Substitutions in a minibinder against a Cellvibrionales DUF469 protein

The target was a DUF469 domain-containing protein from Cellvibrionales. Its site combined a helix and neighbouring strands, which presented a hydrophobic patch bordered by acidic side chains.

Target sequence: MSDSPKRNRRLRKKLYLDEFAIQGFEFACDIKEASQEEYDQFFDALVEVVGSRDLYVNLGDCEGRFYGIVTSGERYGSATEDDIAAIKAALEGQAIAENVEVGGLIDAFYGKRELA

Starting binder, 93 residues: SVKRRLERALSQFRGMVEEMEAREEGDYVVVTLRRPARPKSRPIVHESEDFTVELEIEGGLDIITVELRKKAKNLARNIMRAFAFVRFMLLLQ

All structures and binding effects described here were computed rather than measured, so they may be mistaken.

At the start, the binder's second helix laid M80, A84, F85 and F88 across a target surface that included Y39, F43, V47 and L59. Its third strand lay by target G60 and D61, and the preceding loop reached target D54 and Y56. Each variant made one substitution in the template, meaning the best design up to that point.

1. The predicted outcome of L91->Y was a loss of binding. Leucine, at the end of the binder's second helix, had rested against target V47. With tyrosine the complex could not be modelled reliably, so there were no new contacts to interpret. The larger, more polar ring may have fitted poorly there, and the template kept leucine.

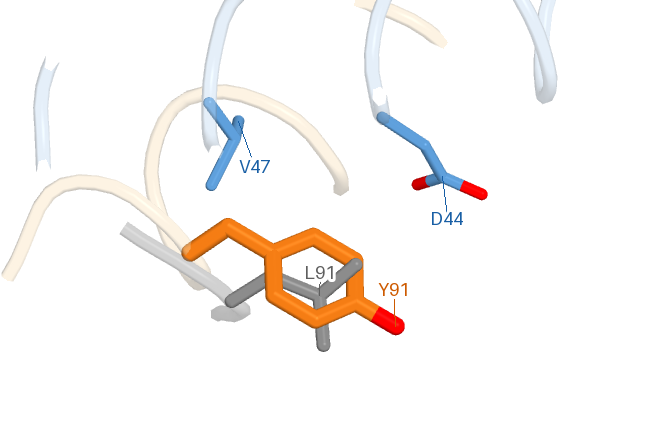
L91->Y beside target D44 and V47, with the old side chain in gray, the new one in orange and target residues in blue. The close-ups each come from a single predicted structure, whose polar contacts are dashed; the description keeps to bonds found in a majority of the models.

2. Carrying R81->M, the modelled complex appeared far more stable than the template. This second-helix arginine had packed against and hydrogen-bonded to target Y39, and formed a salt bridge with target D61. Methionine gave up the polar links and settled against target Y39 and F43, while binder E47 gained a backbone hydrogen bond to target D61. A flexible, uncharged side chain probably suited this aromatic surface better than a charge that was costly to bury. M81 was carried forward.

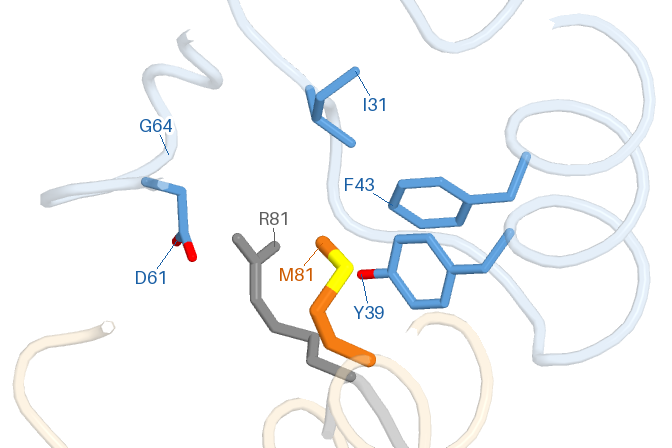
R81->M among target I31, Y39, F43, D61 and G64.

3. Once F83->A was in the sequence, predicted affinity was higher. Both side chains at this second-helix position only grazed target Q36, so direct contacts did not explain the gain. Elsewhere, binder V45 gained a backbone hydrogen bond to target N58, and binder N74 lost a hydrogen bond to target E33. Removing the ring may have let the binder sit a little differently. A83 joined the template.

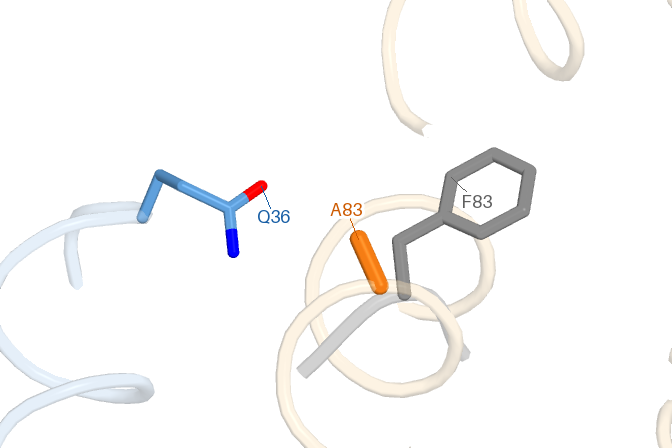
F83->A near target Q36.

4. Per the model, L91->M probably lowered affinity. Methionine lay against target V47 just as leucine had, leaving no obvious cause in the contacts. Leucine's compact, branched shape may simply have suited the end of the helix better than either replacement, and it stayed.

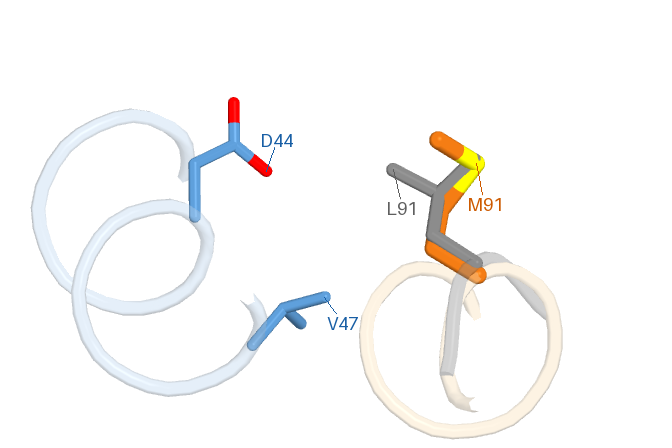
L91->M beside target D44 and V47.

5. The R42->S substitution was predicted to compromise affinity severely. From the loop before the third strand, arginine had leaned on target Y56 and hydrogen-bonded to the backbone of target G73, whereas serine hardly reached Y56. Hydrogen bonds also disappeared between binder V45 and target L59, and from binder H46 and S48 to target D61. In this template, the cost may have come from loosening the adjoining strand. R42 was retained.

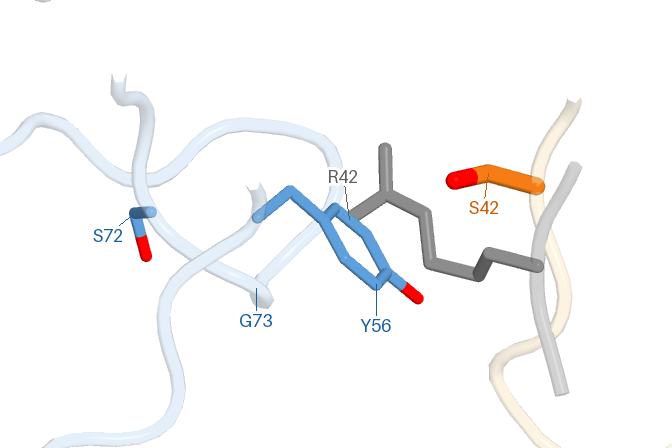
R42->S with target Y56, S72 and G73.

6. The computed outcome of M81->R was a large loss of binding. Restoring the starting residue removed the methionine that had packed against target Y39 and F43, and no dependable binding arrangement emerged. This agreed with variant 2 in suggesting that the position preferred a nonpolar side chain, so M81 remained.

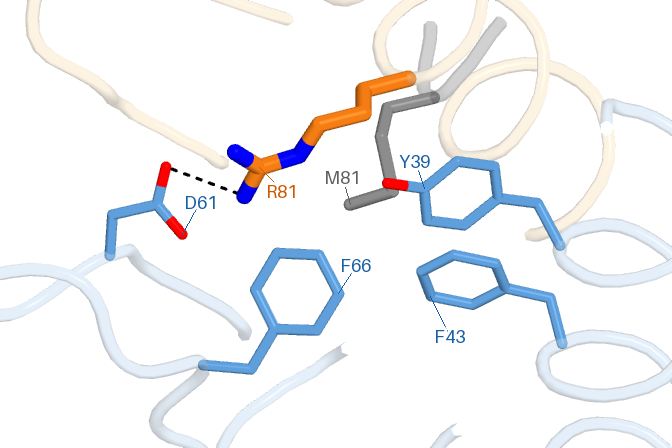
M81->R among target Y39, F43, D61 and F66.

7. With M80->Y, the modelled complex appeared less stable than the template. Methionine in the second helix had touched target S35, Q36 and Y39. Tyrosine kept the latter two and the backbone hydrogen bond to Q36, but no longer met S35. A rigid ring perhaps followed the start of the target helix less closely than a flexible chain, and the substitution was dropped.

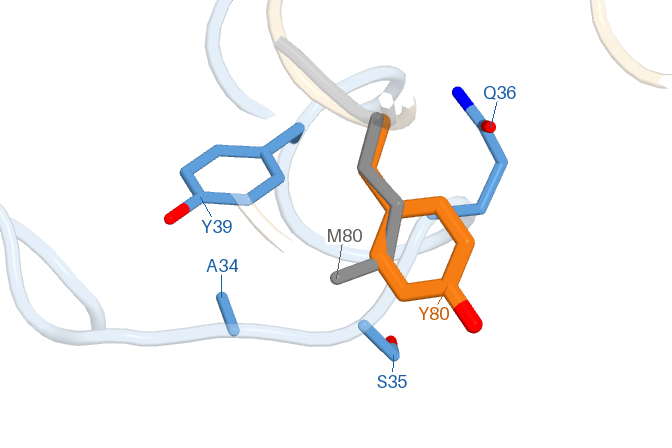
M80->Y next to target A34, S35, Q36 and Y39.

8. With E47->R in the sequence, affinity was expected to be lower. Glutamate in the binder's third strand had paired its backbone with those of target L59 and D61. Arginine only brushed that stretch, and binder S48 lost its hydrogen bond to target D61. A positive charge might look attractive beside an acidic target, but here it seemed to disturb the strand pairing. E47 stayed.

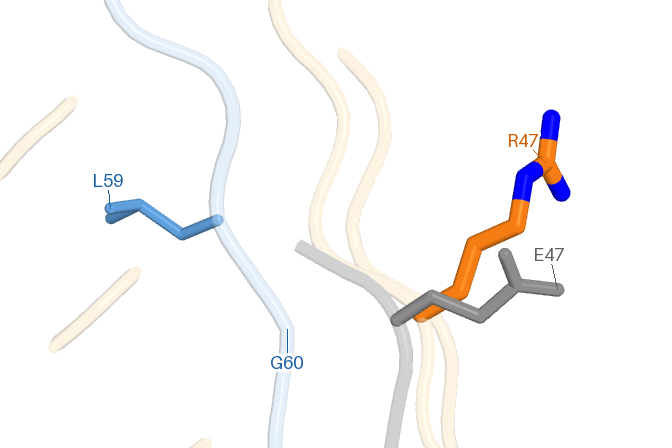
E47->R alongside target L59 and G60.

9. According to the model, R77->S probably lowered affinity by a wide margin. The second-helix arginine had formed a salt bridge with target D61, while serine hydrogen-bonded to target E33 instead. Binder H46 also lost its contacts with target L59, G60 and D61. The long cationic side chain may have helped hold the target strand against the binder, and it was kept.

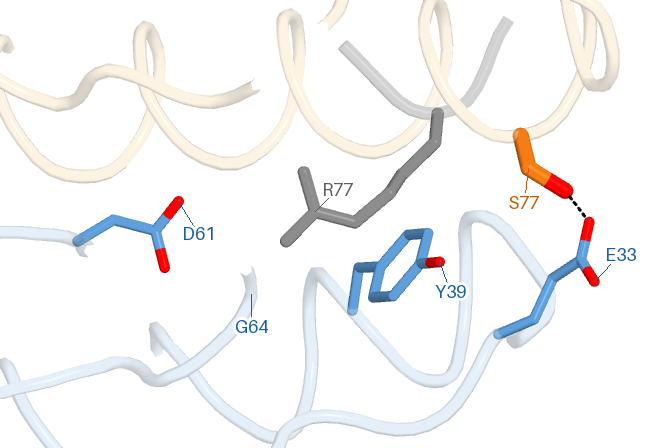
R77->S with target E33, Y39, D61 and G64.

10. The H46->Y substitution greatly boosted predicted affinity. Histidine in the third strand had packed against target L59, G60 and F66 and hydrogen-bonded to target D61. Tyrosine preserved all of this and added packing against target F43 and D61. Its larger ring probably filled the space between the target's helix and strand while still offering a polar group. The gain came even though binder F88 lost touch with target L59 and binder E49 approached the like-charged target D61. Y46 entered the template.

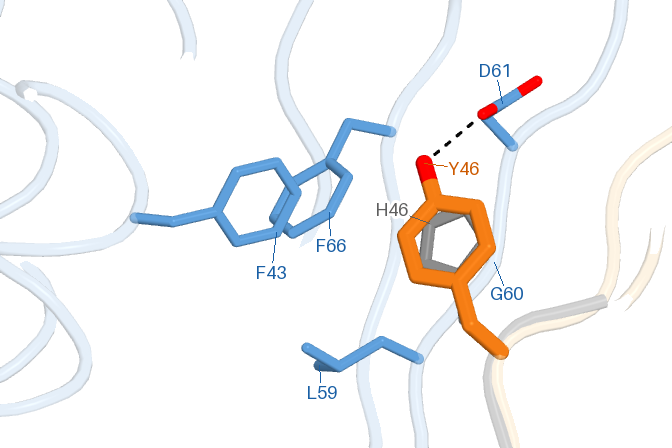
H46->Y among target F43, L59, G60, D61 and F66.

11. The predicted outcome of K40->R was no real change in binding. The loop lysine had made a salt bridge with target D54, whereas arginine found no lasting partner. That ion pair apparently contributed little, as is common where water competes for surface charges. The template kept K40.

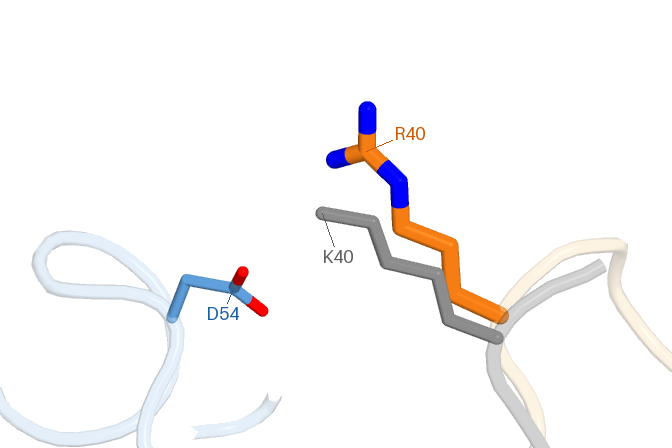
K40->R near target D54.

12. Carrying R77->E, the complex appeared far less stable than the template in the model. Glutamate still lay against target Y39 and even hydrogen-bonded to it, but it lost the salt bridge to target D61 and placed a negative charge near target E33. Binder Y46 also lost contact with target F43 and D61. Together with the serine result, this suggested that the acidic surroundings called for a positive charge, and R77 remained.

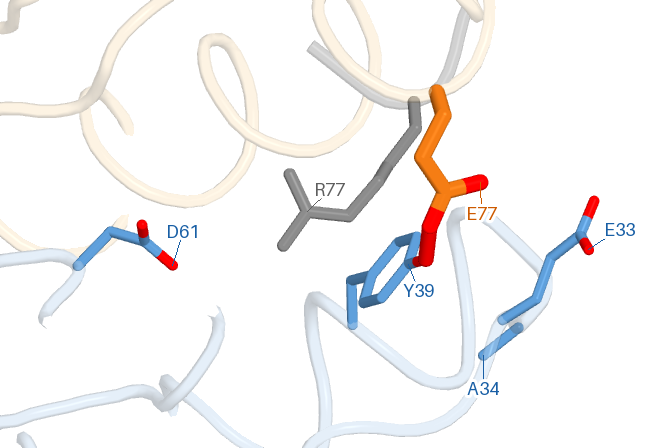
R77->E with target E33, A34, Y39 and D61.

13. Once A84->V was introduced, computed affinity was much lower. Both residues sat against target Y39 and F43 from the second helix, but with valine, binder Y46 no longer packed against target F43 and D61. A salt bridge gained between binder R87 and target D40 did not compensate. The branched side chain, also less favorable in a helix, probably wedged apart a close fit. Alanine stayed.

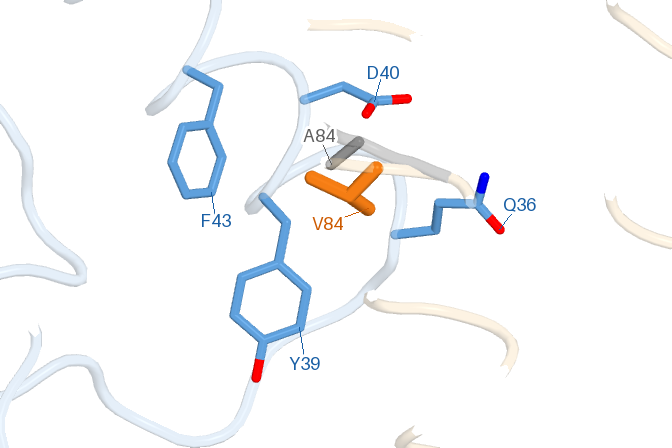
A84->V facing target Q36, Y39, D40 and F43.

14. Per the model, S48->W probably reduced affinity sharply. Serine, in the loop just after the third strand, had hydrogen-bonded to target D61. Tryptophan instead lay against target R65 and F66, while binder V45 lost its backbone bonds to target N58 and L59, and binder R42 its bond to target G73. Accommodating the bulky ring seemed to cost more along the strand than the new packing returned, so S48 was retained.

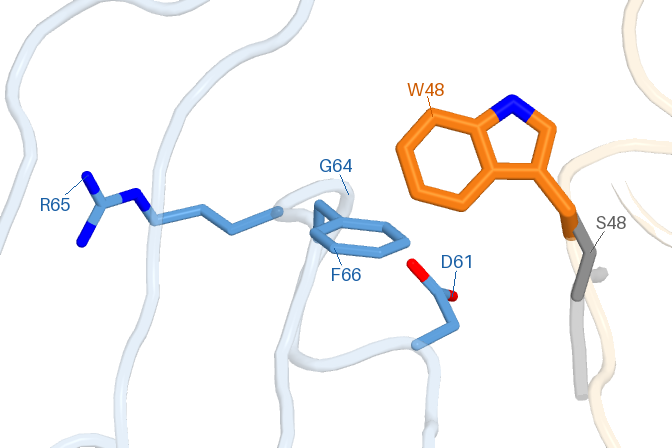
S48->W beside target D61, G64, R65 and F66.

15. The F88->V substitution heavily compromised predicted affinity. From the second helix, phenylalanine had spanned target F43, L46, V47 and V57, but valine reached only F43 and V47. Binder K40 and R42 also lost their respective contacts with target D54 and Y56. Valine was hydrophobic but probably too short to fill this part of the patch. The template kept F88.

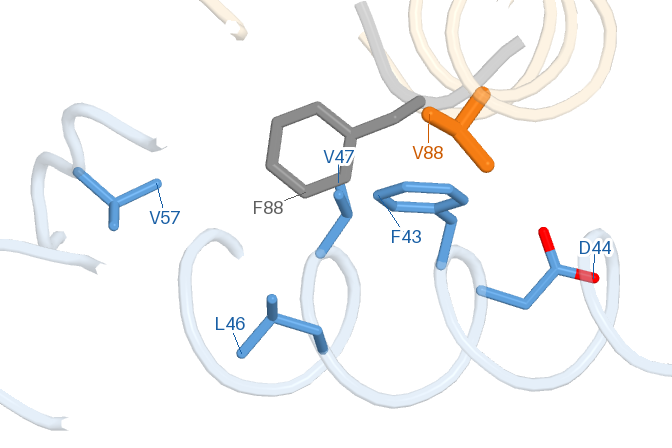
F88->V among target F43, D44, L46, V47 and V57.

16. The modelled outcome of L92->N was a large loss of binding. Leucine, just beyond the second helix, had covered target V50, whereas asparagine only skimmed target V50 and V57. Binder V45 lost its backbone bonds to the target strand, and binder Y46 its contact with target F43. A polar amide was probably a poor cover for these valines, and L92 stayed.

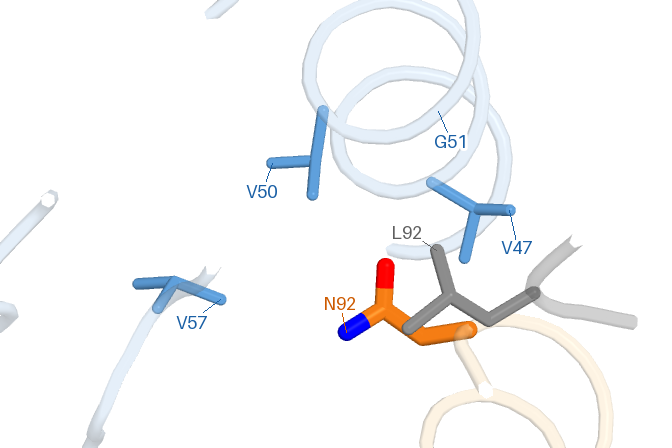
L92->N near target V47, V50, G51 and V57.

17. Carrying R42->S, now alongside Y46, the modelled complex appeared about as stable as the template. Serine lacked arginine's hydrogen bond to target G73 but still packed against target Y56, and the strand contacts survived. The background differed from that of variant 5 only at binder position 46, so tyrosine may have anchored the strand well enough to make arginine dispensable. With no gain, the template was unchanged.

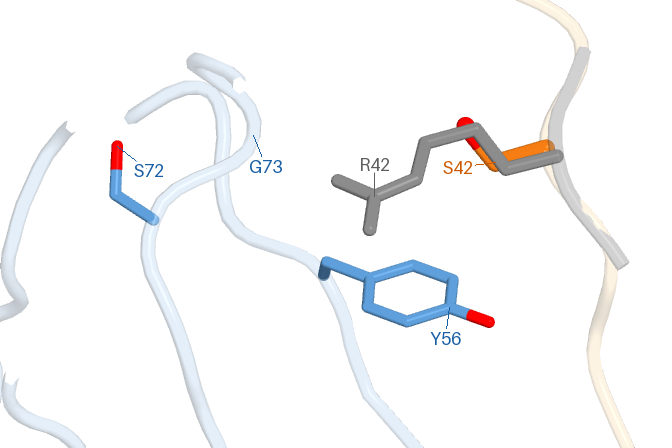
R42->S beside target Y56, S72 and G73.

18. Once R42->H was in the sequence, predicted affinity was essentially unchanged. Histidine kept the packing against target Y56 without the bond to target G73, and binder P43 lost its backbone hydrogen bond to target Y56. This again suggested a tolerant loop when binder Y46 was present. R42 remained.

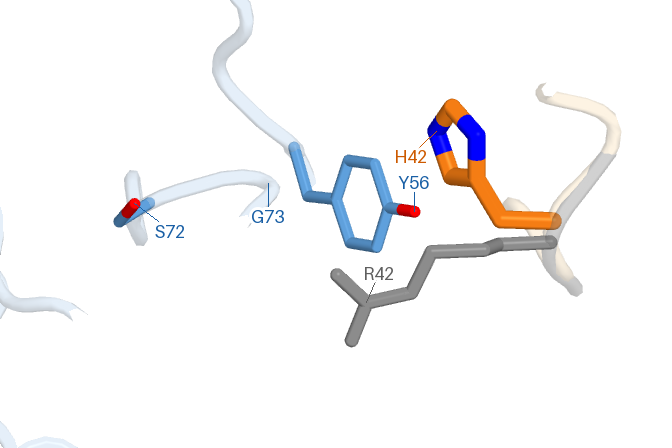
R42->H with target Y56, S72 and G73.

The best design overall was variant 10, which combined R81->M, F83->A and H46->Y. It was predicted to bind far better than the starting design, with a confidently modelled interface.

Its sequence: SVKRRLERALSQFRGMVEEMEAREEGDYVVVTLRRPARPKSRPIVYESEDFTVELEIEGGLDIITVELRKKAKNLARNIMMAAAFVRFMLLLQ

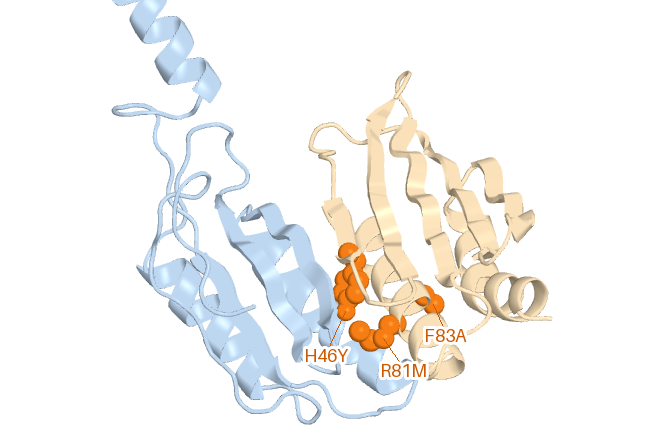
The whole final complex, with the target in pale blue, the binder in pale orange and side chains that differ from the start as orange spheres.

For this target, the predictions favored a binder helix whose nonpolar side chains matched the patch in size. That meant flexible methionines at 80 and 81 and a small alanine at 84 around target Y39 and F43, a large aromatic at 88 reaching target L46 and V57, and leucines at 91 and 92. Alanine was also preferred over phenylalanine at the peripheral binder position 83.

Beside that helix, the predictions favored backbone pairing of binder V45 and E47 with the target strand, tyrosine at binder 46 bridging target F43 and D61, and a small serine at 48 and a positive arginine at 77 both engaging target D61. Binder positions 40 and 42 tolerated the substitutions tried once Y46 was in place. The changes to avoid, by these predictions, were arginine at 47 or 81, extra bulk at 48 or 84, a shorter side chain at 88, a polar one at 92, and loss of the positive charge at 77.